# Reshaping a minibinder against a TrmH family RNA methyltransferase

This minibinder covers a stretch of strands and loops on its target, along with a neighbouring helical patch where hydrophobic and positively charged side chains mix. The target is a TrmH family RNA methyltransferase from an uncultured Acetatifactor species.

Target sequence, possibly a single domain: WVSDIFRNTSSVTVSRPILCVVERPAFRLEQLLDAPAPLFVVLEDLKDPGNLGTIVRTGEGAGVTGIIMSDKTVDIYNPKTIRATMGSIYRVPFVYAQDLPGAVRRMREKGISVYAARLDGETYYDSFCFQKGTAFLIGNEGRGLSGELTSCAESLLKIPMEGQVESLNAAVSAALLMYEAHRQRS

Starting binder, 94 residues: RVVIRLEGNIITVDSDSEDVVVSVLGPPADDDDDGGFRPVFIIELPPNSRVTIELPAENVTRELDLTEDQTVQLSDNIRVTADVDDDEAILVIR

Structure prediction before any mutation:
């Protein structure tokens, strides 16, 4: 292999060709699970490229360990998603999992507490302890989380709402949860 | 005027503009195969740029005007997606 260490390469081409050879910049779920007190956001079938990009950007800000996605989640390489990350796509680990419930069960086996955000959640999100390994499940923008993935969670949590608001944007919900975890860990 | 040449995992970018940024990102791969990665090339450039993309191994040359969002299949295996706003265009080649 001709290797140049993959760097977030920024170049202005002034009559000079660039050569870019990418060495394996792979993120594996197993490696991420072994981080100390990991913080994950788990996305089931998230469809909006802007929401995904916002979650990635916010994840960097909140110090997430990684973003774990179902195969049906929108392509992270969609240019709208890339733009919305504002560069975070090059720094935040992400994984597409073919068996998302299996991935969540592996998180629980490692002692990671898994929370599903639901309107019918039992306890407000800020009443839980997020200082140890923590994963938040975020569902599809329309239908929410599947019953199967919800059943993998340890607890159902909710974000309190005023007025006639029944739900928040998926990226906003993820941000509130990630930053509550960030606040507790500060 | 931007000319992009892609051969395998090698990208060449030649531009009249100083506002072109090239980044490379590989998709995640399982640890059982080092030879299976496919790089994703991300090119940030001014809006309304005219871009020529050359795939010499496939004998393809395609011209794109980045005035609007578009997706173009350049060959059986290579697709370009563009997102354009007032400040920049983002071109993803994969």
């Amino acid at each position: 292999w001709v290797s140049d260490i993959f760097r977030n390469t920024s170049s202005v081409t002034v009559s000079r060709p660039i050569l870019c050879v990418v060495e394996r910049p792979a993120f594996r779920l197993e490696q991420l699970l072994d981080a100390p007190a990991p913080l994950f956001v788990v996305l089931e079938d998230l469809k909006d490229p802007g929401n995904l990009g916002t979650i990635v950007r916010t994840g960097e800000g909140a110090g997430v360990t990684g973003i774990i996605m179902s195969d049906k989640t929108v392509d992270i390489y969609n240019p709208k998603t890339i733009r919305a990350t504002m560069g975070s796509i090059y720094r935040v680990p992400f994984v597409y999992a073919q068996d998302l419930p299996g991935a969540v069960r592996r998180m629980r086996e490692k002692g990671i507490s898994v929370y599903a955000a639901r309107l019918d959640g039992e306890t407000y999100y800020d009443s839980f302890c997020f200082q140890k390994g923590t994963a938040f499940l975020i569902g599809n923008e329309g239908r929410g989380l599947s019953g199967e993935l919800t059943s993998c969670a340890e607890s159902l949590l909710k974000i309190p709402m005023e007025g006639q608001v029944e739900s928040l944007n998926a990226a906003v919900s993820a941000a509130l949860l990630m930053y509550e975890a960030h606040r507790q860990r500060s | 005027r931007v000319v992009i040449r892609l051969e395998g995992n090698i990208i060449t970018v030649d531009s009249d503009s100083e506002d072109v940024v090239v980044s490379v990102l590989g998709p995640p791969a399982d640890d059982d195969d080092d030879g299976g990665f496919r790089p994703v090339f991300i090119i940030e450039l001014p809006p309304n740029s005219r871009v020529t993309i050359e795939l010499p191994a496939e004998n393809v040359t395609r011209e794109l005007d980045l005035t609007e969002d578009q997706t173009v299949q350049l060959s059986d295996n290579i697709r370009v997606t563009a997102d354009v706003d007032d400040d920049e265009a983002i071109l993803v080649i994969r």

Every structure and binding outcome here comes from computation, with nothing measured. In each round, a script mutates the template, meaning the best design so far. Target residues are labelled as such, and all others belong to the binder.

## Leucine in place of Thr12, histidine in place of Ser23

Will the target be bound less tightly after these mutations? No, more tightly, the prediction says, and both enter the template.

Position 12 shifts from target Pro17 to target Leu19, a reasonable hydrophobic partner for leucine. His23 keeps serine's contact with target Tyr90 and adds a hydrogen bond to target Ser11, while Glu44 gains one to target Tyr90. Either mutation could be responsible.

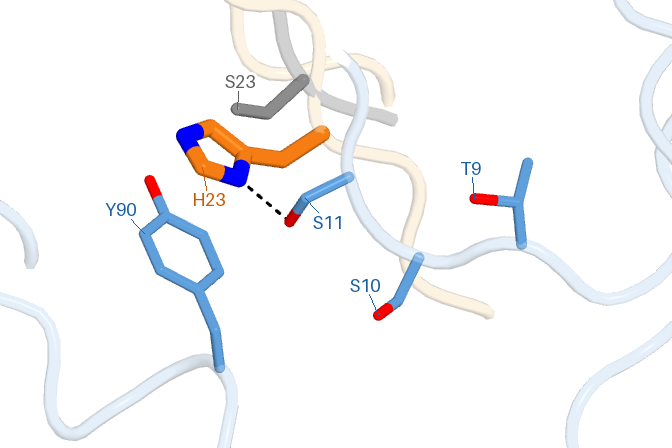
Histidine in place of Ser23 near target Ser11 and Tyr90, with the old side chain gray, the new one orange and target residues blue. Each close-up shows one of several predicted models, with close polar atoms joined by dashes; the text follows the consensus of the predictions, so the two can differ.

## Threonine in place of Ile10, arginine in place of Leu25, aspartate in place of Thr81

Does this trio disrupt association? No, modelled association is promoted, and all three carry forward.

Arg25 stays against target Tyr77, reaches target Thr9 and hydrogen-bonds to the backbone of target Ile89, which leucine's side chain cannot do. Position 10 moves from target Leu19 to Val21, and position 81 stays on target Pro79. The new bond may help, but its effect is not isolated.

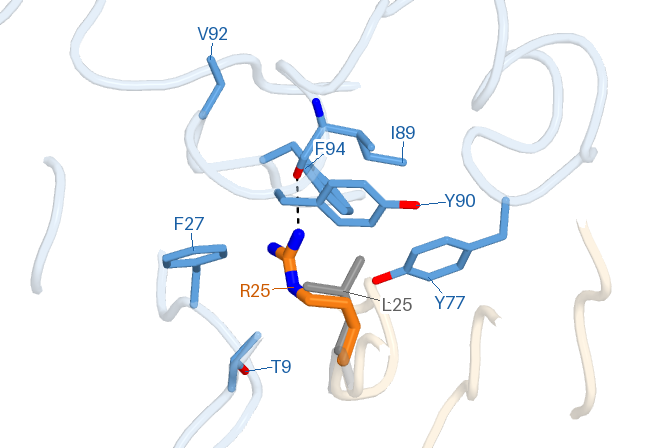
Arginine in place of Leu25, with target Thr9, Tyr77 and Ile89.

## Arginine in place of Val21, alanine in place of Gly26

Is this variant worth synthesizing for tighter binding? Probably not; predicted binding looks unchanged, so the template stays.

Arg21 rests on target Thr13 as valine does. Ala26 keeps the backbone hydrogen bond to target Tyr77 and adds contact with target Pro25, to no evident benefit.

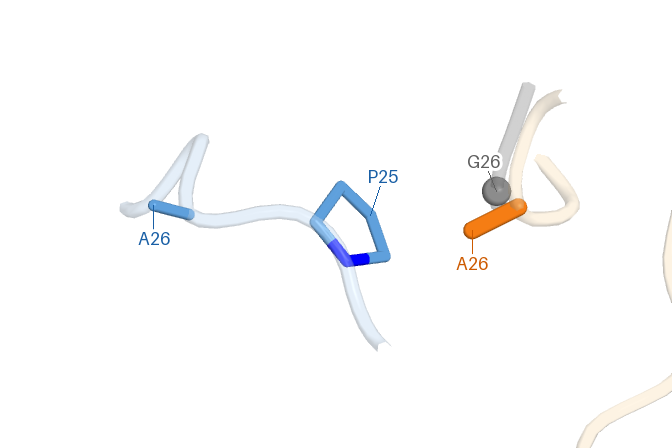
Alanine in place of Gly26, beside target Pro25 and Ala26.

## Aspartate in place of Glu88

Does binding drop with Asp88? No, it holds steady in the model, and the template is retained.

Both acids form a salt bridge with target Arg83, suggesting that the shorter reach is enough.

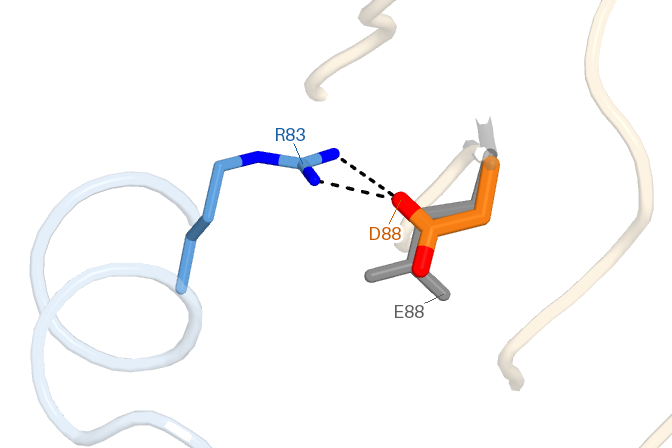
Aspartate in place of Glu88, with target Arg83.

## Tyrosine in place of Phe37

Does Tyr37 impair binding? No; computed binding is left intact, and Phe37 stays.

Phenylalanine lies against target Val22 and Pro25, whereas tyrosine only grazes target Val22 and Arg24. The looser fit appears tolerable.

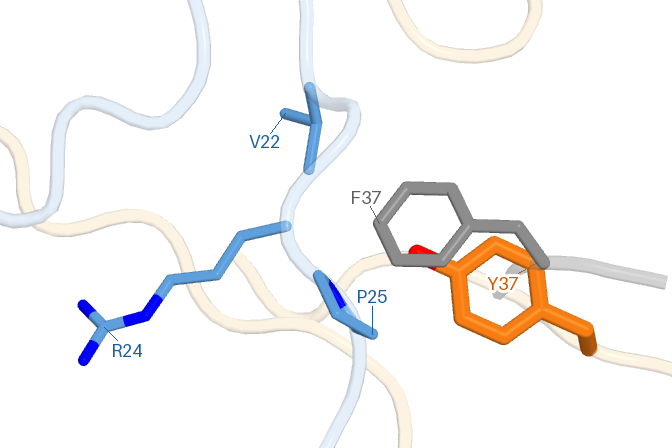
Tyrosine in place of Phe37, near target Val22, Arg24 and Pro25.

## Isoleucine in place of Leu12, proline in place of Arg25

Will this pair loosen the binder's grip? No, it is predicted to be about as tight, and neither mutation is kept.

Position 12 trades target Trp1 for Leu19. Pro25 still meets target Tyr77 but loses arginine's hydrogen bond, so that bond may be dispensable, unless Ile12 compensates.

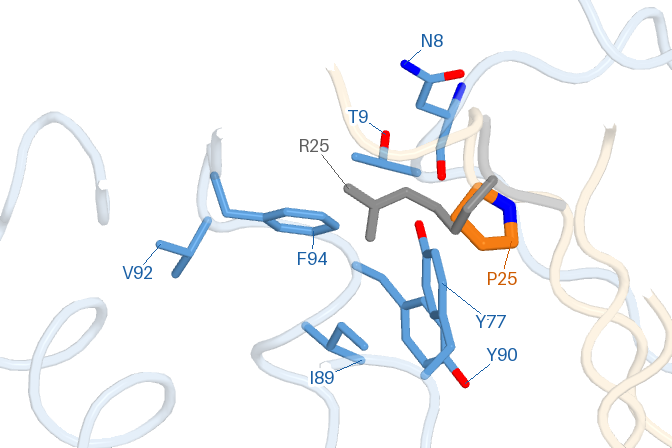
Proline in place of Arg25, with target Thr9, Tyr77 and Ile89.

## Isoleucine in place of Asp83, aspartate in place of Ile90, leucine in place of Val92

Do these mutations disrupt association? Yes, severely in the prediction, and they are discarded.

Ile83 forfeits salt bridges to target Lys80 and Arg83. Asp90 gives up packing against target Ile82 and Arg83 for a hydrogen bond to target Tyr90, and Leu92 moves from target Pro79 to Tyr77 and Ile82. Lost charge pairing and an acid in a hydrophobic spot are both plausible causes.

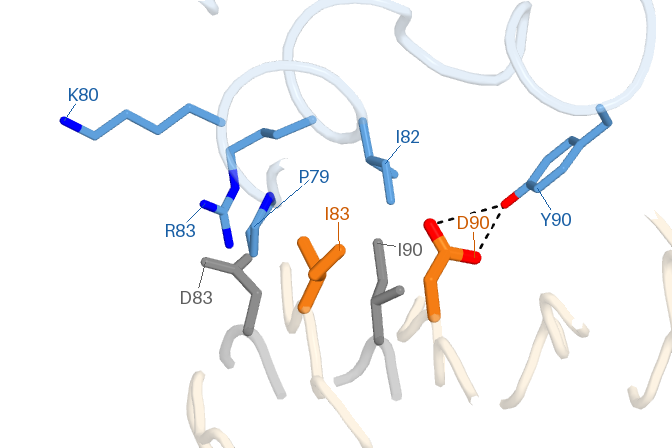
Isoleucine in place of Asp83 and aspartate in place of Ile90, with target Lys80, Ile82 and Arg83.

## Isoleucine in place of Thr10, serine in place of both His23 and Asp30

Is this combination worth making for tighter binding? No, it is expected to bind worse, so the template stands.

Ser23 preserves histidine's contacts, and Ile10 returns to target Leu19. Ser30 loses aspartate's salt bridge to target Arg106, backbone bond with target Tyr96 and packing against target Leu29 and Val95. That detachment is a likely, though unproven, explanation.

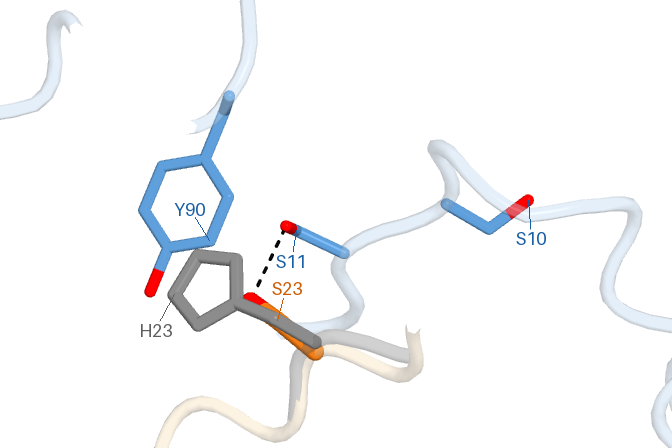
Serine in place of His23, near target Ser10, Ser11 and Tyr90.

## Arginine in place of Val21

Does binding fall with Arg21 alone? No, it stays level in the model, and valine remains.

Both side chains lean on target Thr13, and the added charge finds no salt bridge.

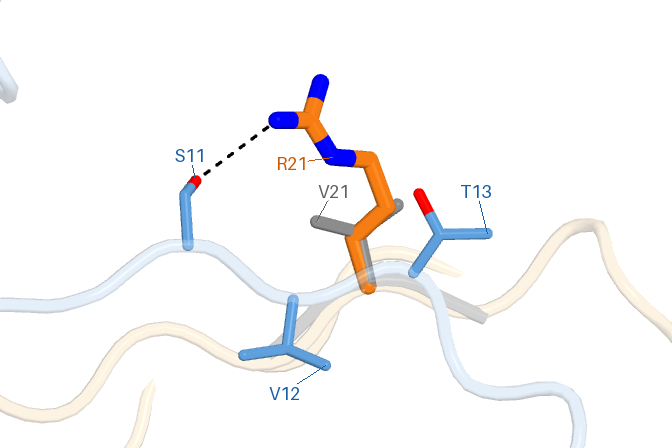
Arginine in place of Val21, beside target Ser11, Val12 and Thr13.

## Valine in place of Thr52

Does Val52 impair binding? No; predicted binding is intact, and the template is unchanged.

Neither residue makes lasting contact with the target, which probably explains the indifference.

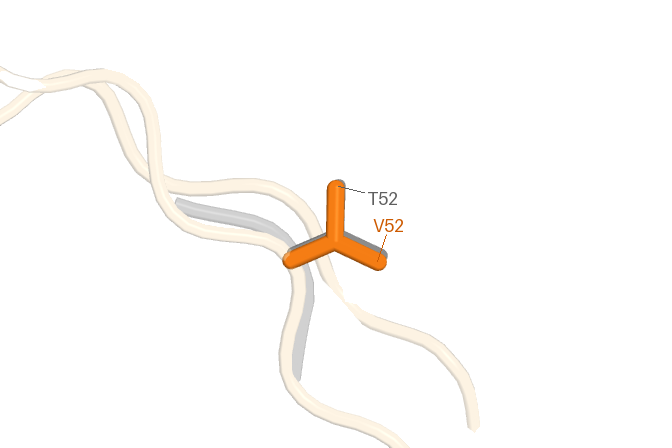
Valine in place of Thr52, with no target residue close enough to draw.

## Alanine in place of Gly26

Will the target be held less tightly with Ala26 alone? No, about equally tightly by computation, so glycine stays.

The hydrogen bond to target Tyr77 uses the binder's backbone and survives the extra methyl group.

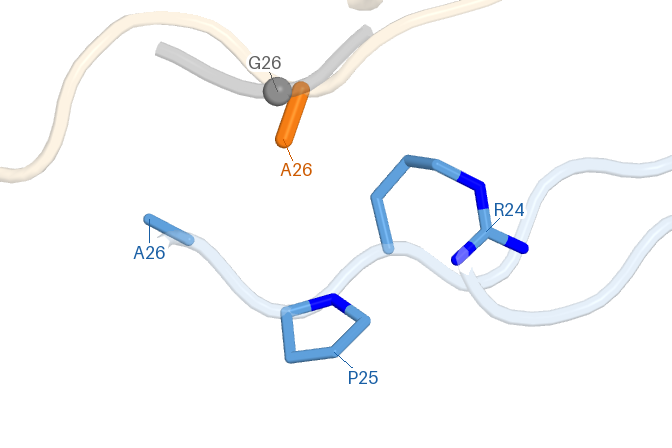
Alanine in place of Gly26, near target Arg24, Pro25 and Ala26.

## Glutamate in place of Pro27

Does Glu27 disrupt association? No, predicted association improves, and it joins the template.

Proline only brushes target Pro25, whereas glutamate settles against target Tyr77. Asn9 gains contact with target Val22 and Val24 with target Thr9, although Gly26 and Pro28 release target Tyr77. Proline fits poorly in strands, so removing it may let this one sit better.

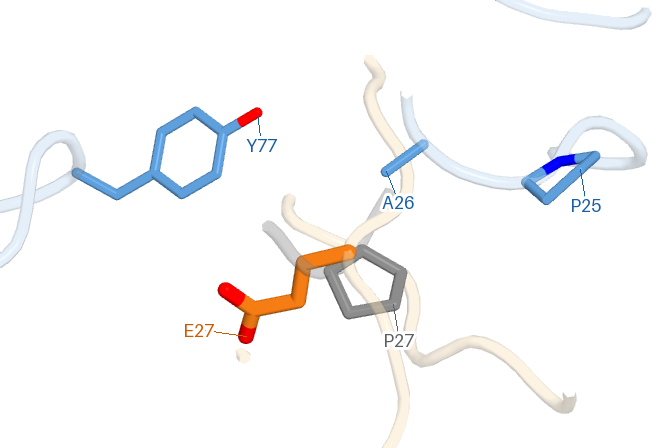
Glutamate in place of Pro27, with target Pro25, Ala26 and Tyr77.

## Leucine in place of Ile11, phenylalanine in place of Val20, isoleucine in place of Val84

Does this variant merit synthesis as a tighter binder? No, it is predicted to bind worse and is set aside.

Ile11 and Val20 form backbone hydrogen bonds with target Cys20 and Val14, respectively, while their replacements hardly reach the target. Asn9 also loses its bonds to target Val22, and position 84 remains marginal. The pattern suggests disturbed strand pairing, which β-branched isoleucine and valine generally support.

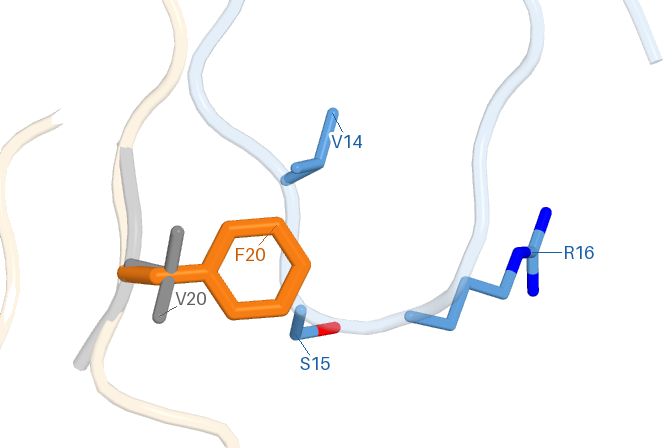
Phenylalanine in place of Val20, beside target Val14, Ser15 and Arg16.

## Methionine in place of Asp81, glutamine in place of Ile90

Does binding drop with this pair? Yes, modelled binding drops sharply, and neither is kept.

Met81 still meets target Pro79. Ile90 spans target Pro79, Ile82 and Arg83, but glutamine retains only target Ile82. A polar residue at 90 again accompanies a large loss, though methionine may share the blame.

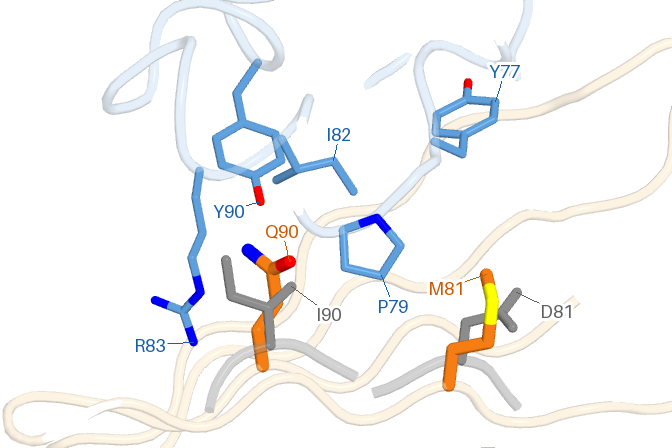
Glutamine in place of Ile90 and methionine in place of Asp81, with target Pro79, Ile82 and Arg83.

## Glutamate in place of both Asp14 and Phe37, arginine in place of Val21

Do these mutations impair binding? Yes, computed binding is impaired, so the template holds.

Positions 14 and 21 keep their partners. Glu37 exchanges broad packing along target Val22 through Pro25 for a salt bridge to target Arg24, apparently a poor trade.

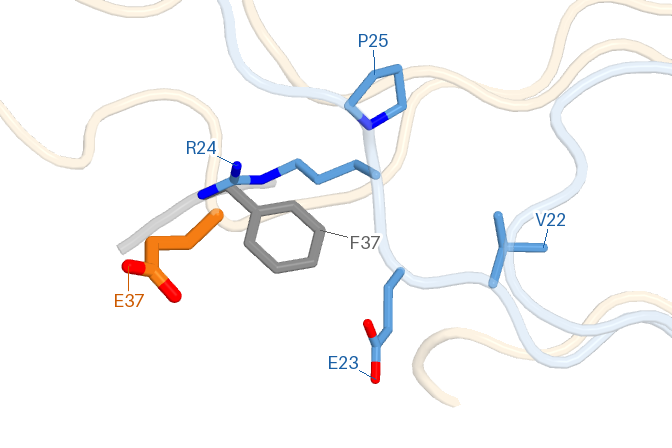
Glutamate in place of Phe37, alongside target Val22 through Pro25.

## Arginine in place of Val21, with Glu27 present

Will Arg21 weaken this template's hold? No, predicted binding is about the same, and valine again stays.

Arginine now adds a hydrogen bond to target Thr13, without a noticeable payoff.

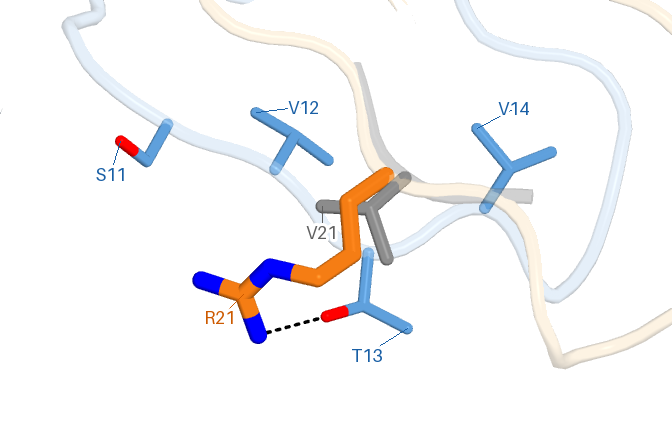
Arginine in place of Val21, near target Ser11 through Val14.

## Valine in place of Leu12, glutamate in place of His23

Does this pair disrupt association? Yes, modelled association is greatly weakened, and both are rejected.

Val12 loses leucine's contact with target Val2 and only skims target Ile18 and Leu19. Glu23 keeps target Tyr90, but now lies against target Ser10 and bonds to the backbone of target Ser11. Val13, Val24 and Phe37 also shed contacts, so the damage may be distributed.

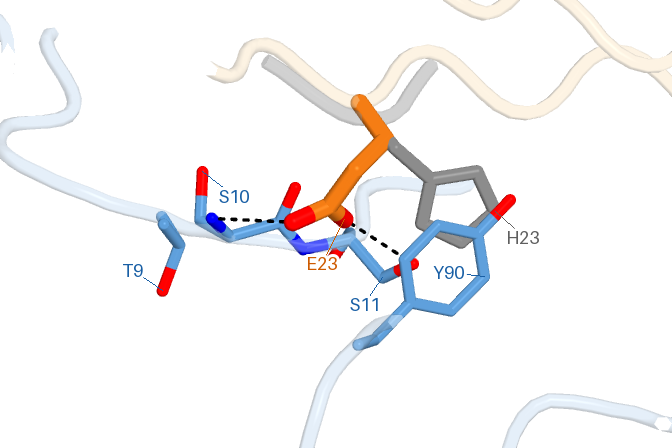
Glutamate in place of His23, with target Ser10, Ser11 and Tyr90.

## The resulting design

The best design carries Thr10, Leu12, His23, Arg25, Glu27 and Asp81. It is predicted to bind far better than the start, with a confidently modelled interface.

Final sequence: RVVIRLEGNTILVDSDSEDVVVHVRGEPADDDDDGGFRPVFIIELPPNSRVTIELPAENVTRELDLTEDQTVQLSDNIRVDADVDDDEAILVIR

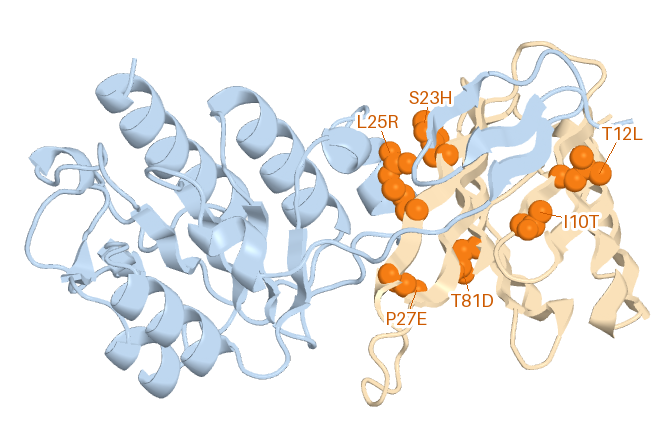
The final complex, with the target pale blue, the binder pale orange and mutated side chains as orange spheres.

## What this target wants

Along the target's strands, the predictions favor backbone pairing through binder positions 9, 11, 13, 20, 22 and 24, mostly isoleucine and valine. They also favor Leu12 together with His23, an aromatic ring at 37, and glutamate over proline at 27, beside target Tyr77.

At the helical patch, they favor acids at 69, 83, 85 and 88 facing target Lys80 and Arg83, with hydrophobic Ile42, Ile90 and Val92 covering target Pro79, Ile82 and Tyr90. Positions 21, 26 and 52 tolerate the substitutions tried.

The predictions argue against polar residues at 90, removing the acid at 83 or possibly 30, leucine at 11, a bulky ring at 20, valine at 12, and glutamate at 23 or 37. Each warning comes from combined mutations, so the individual blame remains an inference.